# Pairing with a strand of a Nudix hydrolase

A tryptophan sat in a β-strand of the target, a Nudix hydrolase domain-containing protein from Betaproteobacteria, with its backbone open to a partner. A 65-residue minibinder was modelled against that strand and the loops around it. All structures and binding outcomes here came from computation, and none was measured.

Target: MAKERLSSAPPPGAWAVIHCTKTDTYLLGKRSRAVNNAGAWNLFGGRIDRGEAPARALMRELAEETGLRIKPKALRRISTVRHRDAADRELHYFLLEVERELSPRLNREHSRYGWFKRRELPSRLNLPTDVAIKNGLLKKGLS

Starting binder: MTEEEFLARLTPAERRALRRLRAEGRLMSGSIGDANGNVVAQRVRDRRTRRVRWLYAEEVERFVR

In silico complex, binder last:
Amino acid sequence: MAKERLSSAPPPGAWAVIHCTKTDTYLLGKRSRAVNNAGAWNLFGGRIDRGEAPARALMRELAEETGLRIKPKALRRISTVRHRDAADRELHYFLLEVERELSPRLNREHSRYGWFKRRELPSRLNLPTDVAIKNGLLKKGLS
Amino acid sequence: MTEEEFLARLTPAERRALRRLRAEGRLMSGSIGDANGNVVAQRVRDRRTRRVRWLYAEEVERFVR
């Protein structure tokens, strides 16, 4: 019986590509020792709860992880990726453009934040960020 | 954020150091901050090597003394 296989996929996630248009930099967070894969840099975001719309989940995660309170209209959906190396987990990506490099207040899940040029990203990245890069979601042309 | 808004969030020593780097044309875009939103590193052009690097807040006072 294959029924448990269909229900065993990891929960979907929503991630924010946060781009400062004035400096052409992207916001990442460094994962703290309180979570797995500590020290890897990642886009902000996380799990979409059961029955939760992806944009709503991302608004909740941004508020929790960065203190940013974002209106739904500020989030522009740019891609949904089903990644085979992540057990076909659905990864929902949204663009948030800002005009200044913000200084978020992080919860315990991240120890640092950073604004990076696309060509100067940290070398150690978490999977959702690697996927975003591979799919061209952090573009020089977006600047 | 405007330059003034950014400067207002730094310690007096950090503001002085960043103003000096700007005056020298060495302040670049890009920053790293701690969990409380304090900038702890700034991209700068290294005077000696001429390359862009991260200048951490702990180093800044040594460079301005």
């Amino acid at each position: 019986m294959a029924k448990e296989r269909l229900s065993s996929a990891p929960p979907p996630g929503a991630w924010a590509v946060i781009h400062c248009t004035k400096t052409d930099t992207y916001l990442l967070g460094k994962r703290s020792r309180a979570v797995n894969n500590a020290g890897a840099w990642n886009l902000f975001g996380g799990r979409i709860d059961r029955g939760e719309a992806p944009a709503r989940a991302l608004m909740r995660e941004l508020a929790e992880e960065t203190g940013l309170r974002i209106k739904p209209k500020a989030l522009r959906r740019i891609s949904t990726v089903r990644h085979r190396d992540a057990a076909d987990r659905e990864l929902h990506y949204f663009l948030l453009e800002v005009e200044r490099e913000l200084s978020p207040r992080l919860n315990r899940e991240h120890s640092r934040y950073g604004w990076f040029k696309r060509r100067e990203l940290p070398s150690r990245l978490n999977l959702p960020t690697d996927v975003a890069i591979k799919n061209g979601l952090l573009k020089k042309g977006l600047s | 954020m405007t330059e003034e808004e950014f400067l207002a969030r730094l310690t007096p020593a950090e503001r002085r150091a960043l103003r000096r780097l700007r005056a020298e044309g060495r302040l670049m875009s890009g920053s790293i901050g701690d969990a409380n939103g304090n900038v702890v590193a700034q991209r700068v052009r290294d005077r000696r090597t001429r390359r862009v690097r991260w200048l951490y807040a702990e180093e800044v006072e040594r460079f301005v003394r």

Each step applied a set of swaps to the working design, the best binder found up to that point. Swaps always refer to binder residues.

## The paired strand and its neighbours

Step 1 made G33→N/R43→E. G33, in the binder's first strand, shared backbone hydrogen bonding with target Y113, while R43, in the second, formed a salt bridge with target E120. The predicted effect was negative, and the binder could no longer be placed reliably. Asparagine may have crowded the strand pairing, and glutamate would be expected to repel E120.

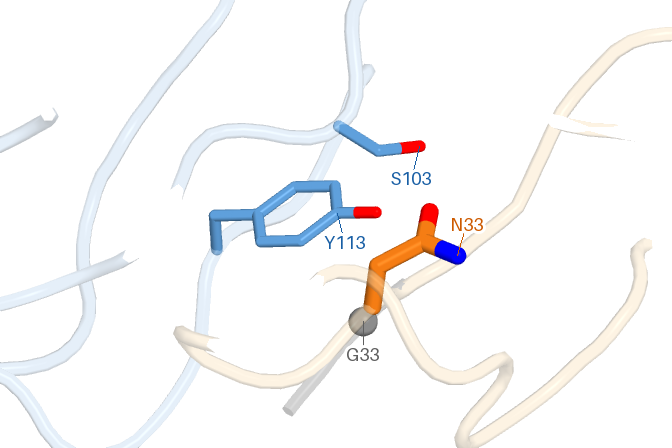
G33→N overlaid on the earlier pose near target S103 and Y113, with the old side chain gray, the new one orange and target residues blue. These views use one predicted model apiece and draw its polar contacts as dashes; the text counts only contacts that most of the models share.

Step 2 tried S31→I/T49→D. Strand residue S31 hydrogen-bonded to target E101 and paired its backbone with target W115; T49, in a loop, had no lasting contact. The pair had a negative predicted effect, leaving the pose uncertain. Isoleucine is bulkier than serine and has no hydroxyl to offer E101, which made it the likelier cause.

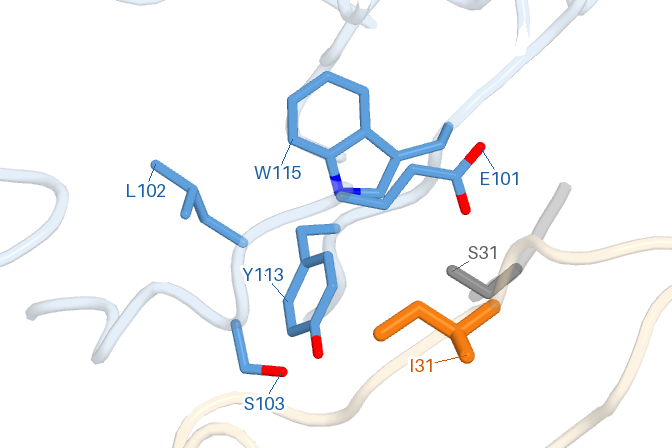
S31→I beside target E101, Y113 and W115.

In step 3, R9→H/S31→W changed the same serine and a loop arginine with no steady partner. The predicted effect was again negative, with no dependable binding mode. An indole ring probably needed more room than the serine's position offered.

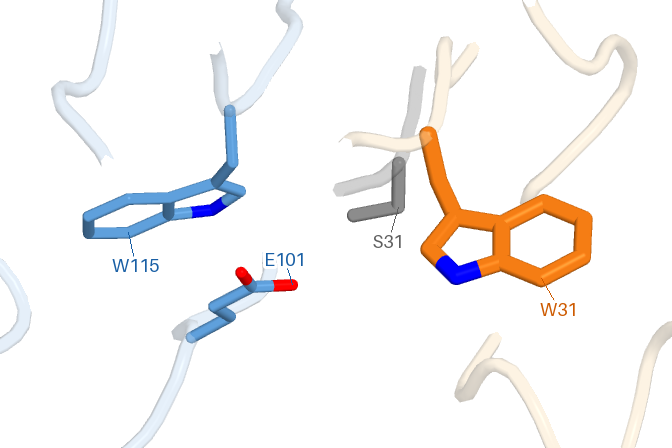
S31→W with target E101 and W115.

Step 4 combined S31→Q/A35→L. A35, in the loop just past the first strand, rested against target L106 and bonded to its backbone. The prediction came out negative, and no clear pose emerged. Glutamine can donate hydrogen bonds, so if position 31 was responsible, polarity alone did not replace serine's short reach.

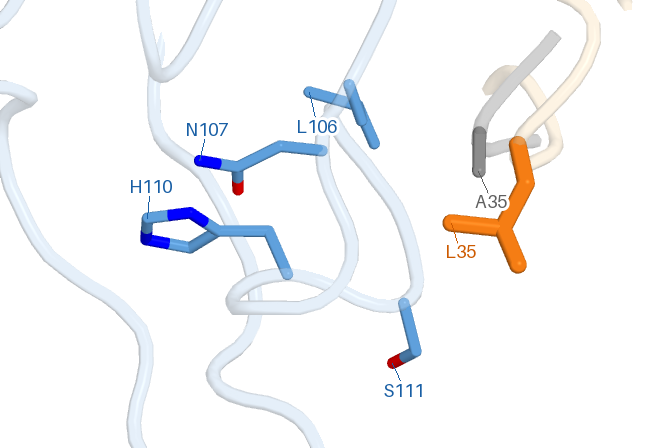
A35→L among target L106, N107, H110 and S111.

Step 5, S31→N/I32→P, altered adjacent strand residues. Beside the serine, I32 only grazed the target's R112, Y113, G114 and F116. The predicted effect was negative and the docking unresolved. Proline lacks a backbone NH and fits poorly within strands, so it may have distorted the pairing whatever asparagine did.

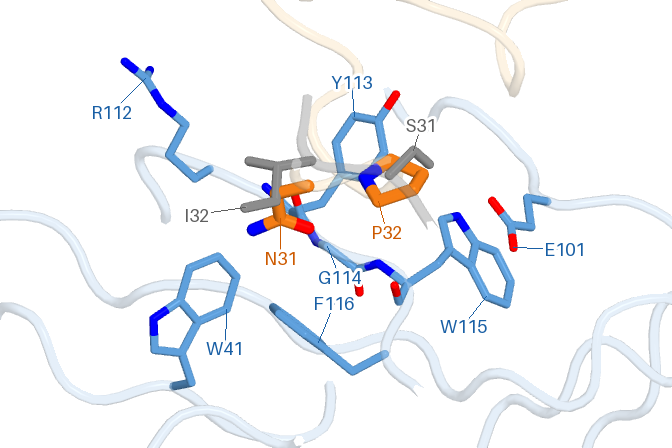
S31→N/I32→P overlaid on the earlier pose, near target E101 and the R112–F116 stretch.

Step 6 introduced R43→Y/W54→M, replacing the partner of target E120 and a third-strand tryptophan that lay against target F116. Together they had a negative predicted effect, and no trustworthy complex formed. Losing the positive charge, the broad aromatic surface or both could have been responsible.

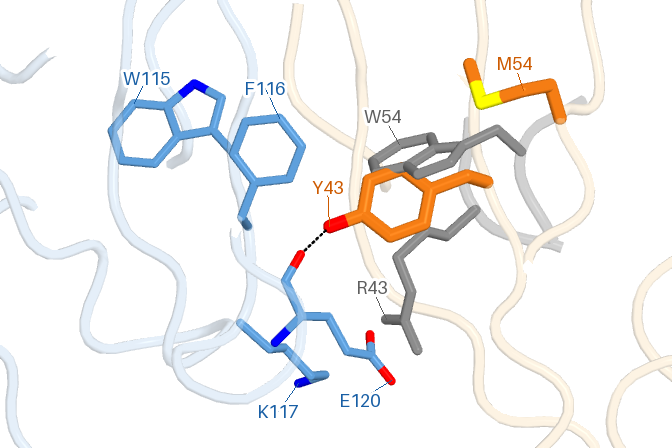
R43→Y/W54→M beside target F116, K117 and E120.

## The loops at either end of the strand

Step 7 made D34→N/N36→S. D34, closing the first strand, brushed target P104, L106, S111, R112 and Y113; loop residue N36 brushed target P104 and R105. The predicted effect was neutral, and the working design stayed as it was. The new residues kept those light contacts, except the one with R112, suggesting that similar small polar groups served equally well here.

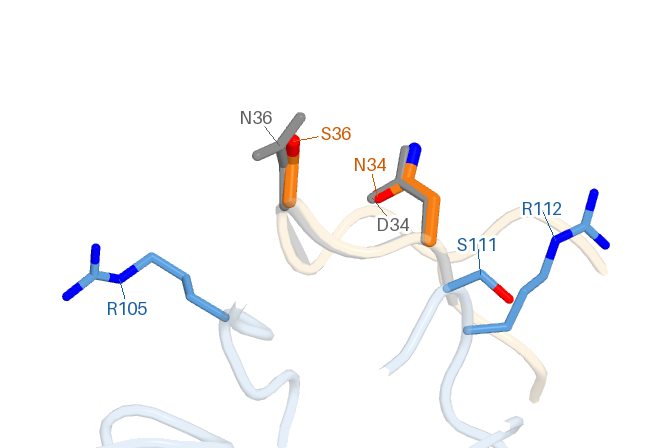
D34→N/N36→S near target R105, S111 and R112.

Step 8 paired G30→Y/R43→N. G30, in the loop entering the strand, gave a backbone hydrogen bond to target E101, and R43 still held target E120. A negative predicted effect followed, without a settled pose. Tyrosine may have hindered glycine's close approach, while asparagine, like the earlier replacements at 43, lacked the positive charge.

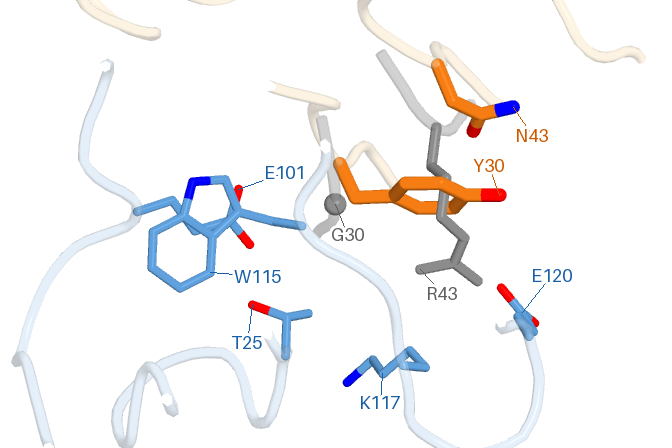
G30→Y/R43→N overlaid on the earlier pose, with target E101, W115 and E120.

Step 9, G30→H/S31→W/G37→I, changed both partners of target E101 and a loop glycine whose backbone bonded to target Y113. The predicted effect was negative, and the binder's position became uncertain. Every swap added bulk where the backbone met the target, so crowding was plausible, though no single cause could be separated.

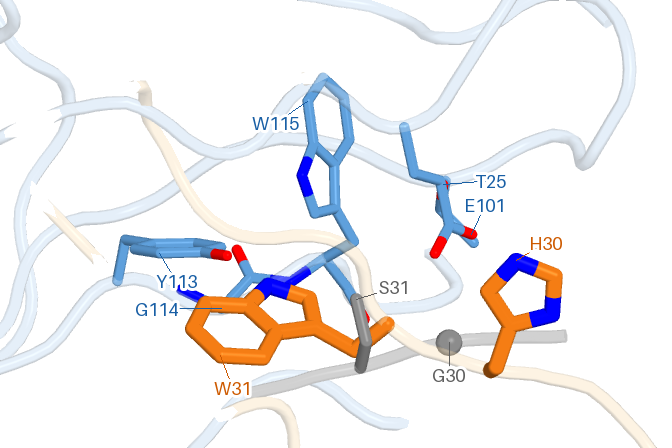
G30→H/S31→W overlaid on the earlier pose, near target E101, Y113 and W115.

Step 10 tested R9→K/G33→D, at the unengaged arginine and the glycine opposite target Y113. Here too the predicted effect was negative, with no reliable placement. Since lysine preserved the charge at 9, suspicion fell on aspartate, which, like asparagine before it, put a side chain where there had been none.

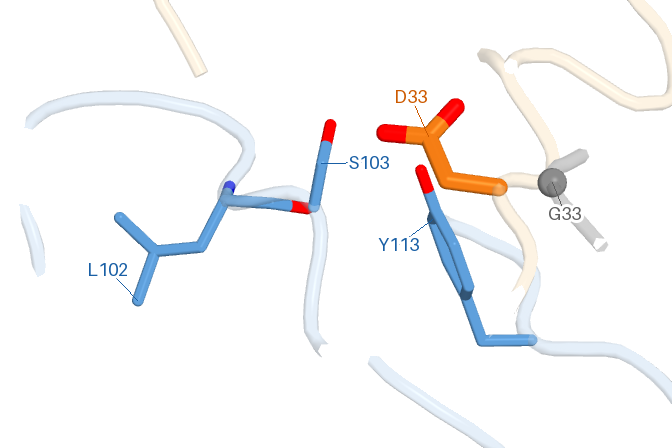
G33→D overlaid on the earlier pose beside target L102, S103 and Y113.

## The rim of the interface

Step 11 made E3→Q/S29→N in binder loops. E3 had no regular contact, and S29 leaned on target T23. The predicted effect was positive, and both swaps entered the working design. N29 kept that contact and added a hydrogen bond to the T23 backbone, while Q3 remained free. The amide's longer reach was a likely explanation, although it was not tested alone.

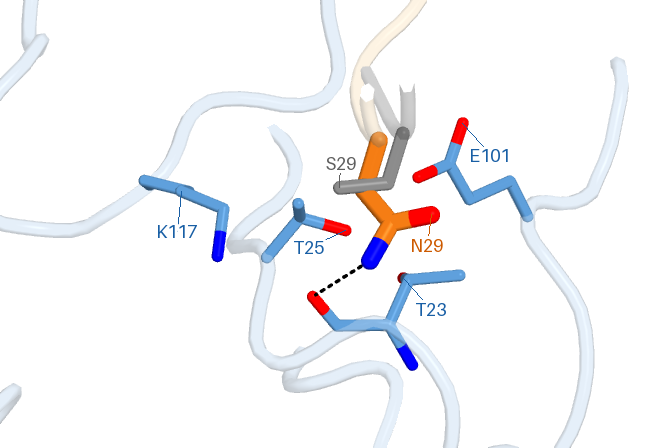
S29→N with target T23, T25, E101 and K117.

Step 12 applied T2→S/A35→L. T2, near the binder's N-terminus, lightly touched target S103, and A35 still met target L106. The predicted effect proved negative. S2 gained a hydrogen bond to target E101, and L35 retained both the packing and backbone bonding with L106, so the contacts did not explain the decline. The pose's survival with leucine hinted that S31→Q had been the more disruptive swap in step 4, albeit in a different background.

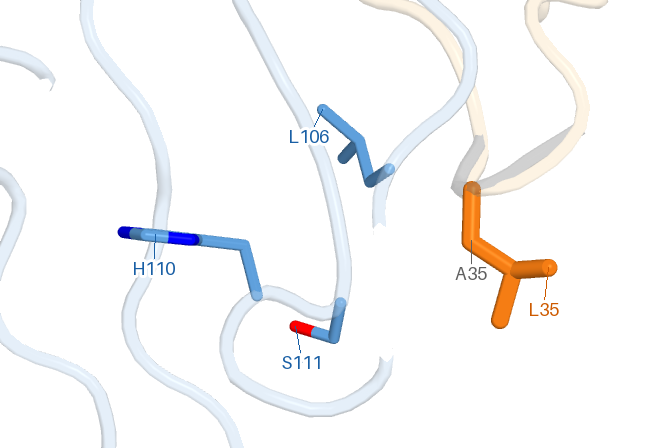
A35→L next to target L106, H110 and S111.

Step 13 shortened side chains with E4→D/V52→A. Loop residue E4 had no stable partner, and V52, in the third strand, skimmed target E120. This brought a positive predicted effect, and both were carried forward. Neither new residue gained a contact, but binder I32 now nestled against target F116. A small shift in seating may have helped.

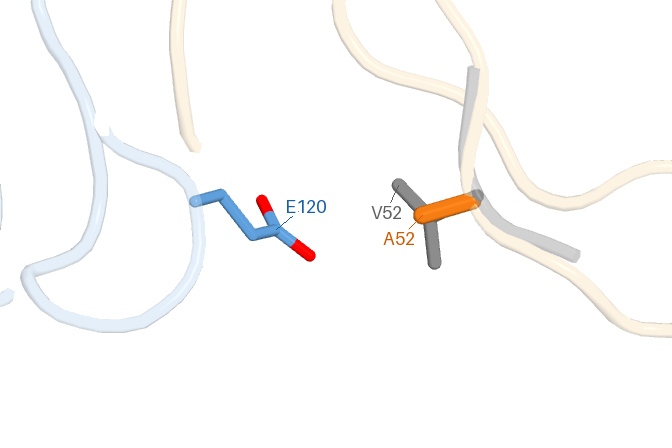
V52→A near target E120.

Step 14 tried G33→V/G37→L, at the glycines whose backbones bonded to target Y113. The predicted effect was strongly negative, and the model found no convincing arrangement. Nonpolar, polar and charged replacements at 33 had now all accompanied a decline, pointing to limited space more than to any one chemistry. At 37, leucine and isoleucine may both have resisted a turn that glycine made easily.

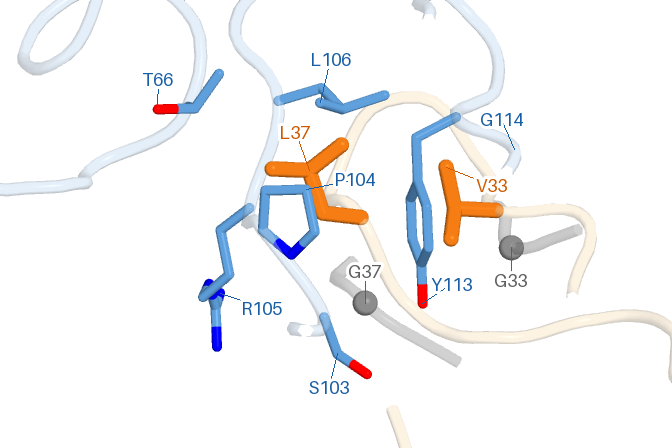
G33→V/G37→L overlaid on the earlier pose, near target S103–L106 and Y113.

## The N-terminal segment and outlying positions

Step 15 combined L7→V/M28→E/Q42→H. None of the old residues, L7 and M28 in loops or Q42 in the second strand, held a steady contact. The predicted effect was positive, and the working design took all three. V7 settled against target R100, E28 formed a salt bridge with target K117, and H42 stayed unengaged. Binder M1 also reached target I70, while Q3 met target V98 and bonded to the target backbone at E99. The charge pair and the closer N-terminus could each have contributed.

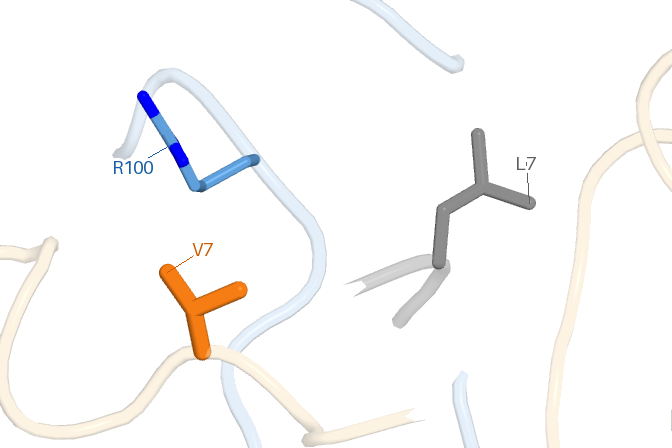
L7→V beside target R100, with the old binder overlaid on the new pose.

Step 16 made D4→H/V40→N. D4 by then formed a salt bridge with target R100, and second-strand V40 grazed target R112. The predicted effect was negative. N40 hydrogen-bonded to R112 and binder A35 added backbone bonding with target S111, but H4 had no partner. Binder M1 moved from target I70 to P104, and Q3 lost target V98 and E99. Losing the salt bridge may have outweighed the new bonds.

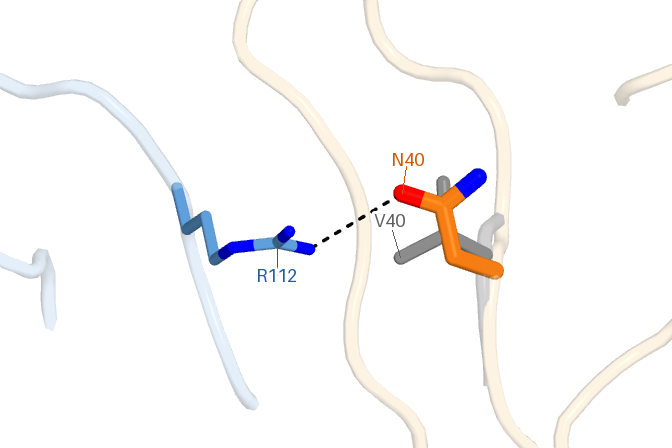
V40→N with target R112.

Step 17 enlarged residues with A8→Q/D34→W. The backbone of loop residue A8 bonded to target S103, and D34 lay loosely against the target's P104, L106 and S111–Y113. A large negative effect was predicted, with no credible pose. Position 34 had tolerated asparagine, so tryptophan's size was a more plausible problem than the lost charge, though glutamine at 8 may also have interfered.

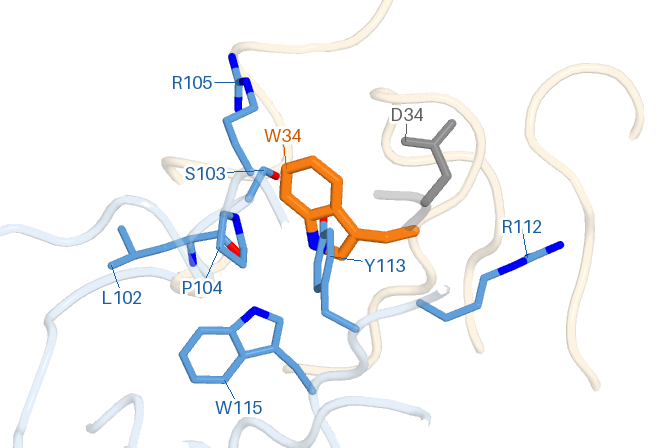
D34→W overlaid on the earlier pose, among target P104, R105, R112 and Y113.

Step 18 introduced E5→K/V39→F, both in loops. E5 had no persistent contact, and V39 brushed target S103 and Y113. The predicted effect was positive, and both swaps were kept. K5 only just reached target R105, and F39 had no steady partner. Binder A35 gained backbone bonding with target S111, while Q3 left target V98 and E99. Similar shifts had accompanied the decline in step 16, so these contacts did not account for the gain.

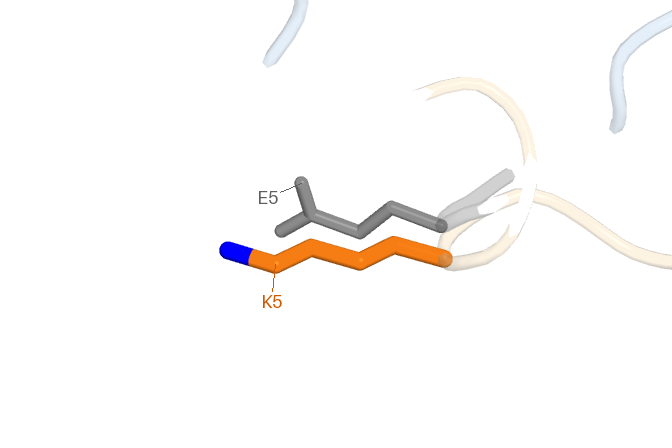
E5→K, with no target residue close enough to be drawn.

## The whole interface

Step 18 gave the best design overall, with a confidently modelled interface and a far better predicted outcome than the start. It carried E3→Q/E4→D/E5→K/L7→V/M28→E/S29→N/V39→F/Q42→H/V52→A.

Final binder: MTQDKFVARLTPAERRALRRLRAEGRLENGSIGDANGNFVAHRVRDRRTRRARWLYAEEVERFVR

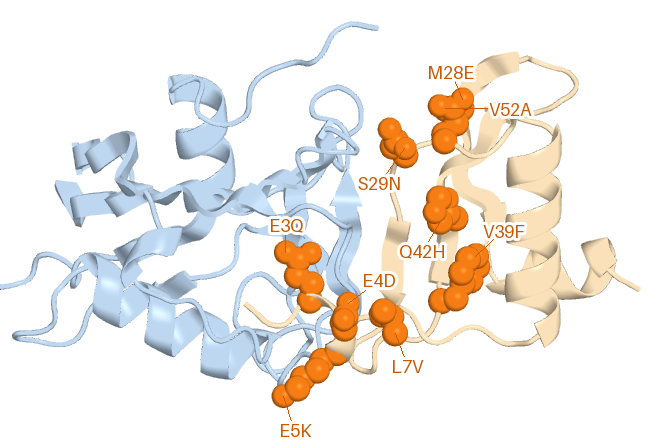
The final complex, with the target pale blue, the binder pale orange and side chains that differ from the start as orange spheres.

The predictions favored a compact strand paired with target Y113 and W115. That meant glycines at binder 30, 33 and 37, serine at 31 for target E101, a small polar residue at 34, and alanine at 35 against target L106. Around this core, the favored design held target F116 with nonpolar I32 and W54, target E120 with positive R43, target K117 with negative E28, and target T23 with the amide of N29.

At the binder's N-terminus, M1 and F6 covered target L68 and L102 in the final model, though neither was varied, and backbone bonds from residues 6–8 reached target S103 and R105. Binder R9 remained near the like charge of target R105.

Because swaps always came in groups, these preferences were inferences. The predictions argued against bulk along the paired strand, proline within it, and removal of the charges that met target E120 and R100. An extra hydrogen bond was not in itself enough to improve predicted binding.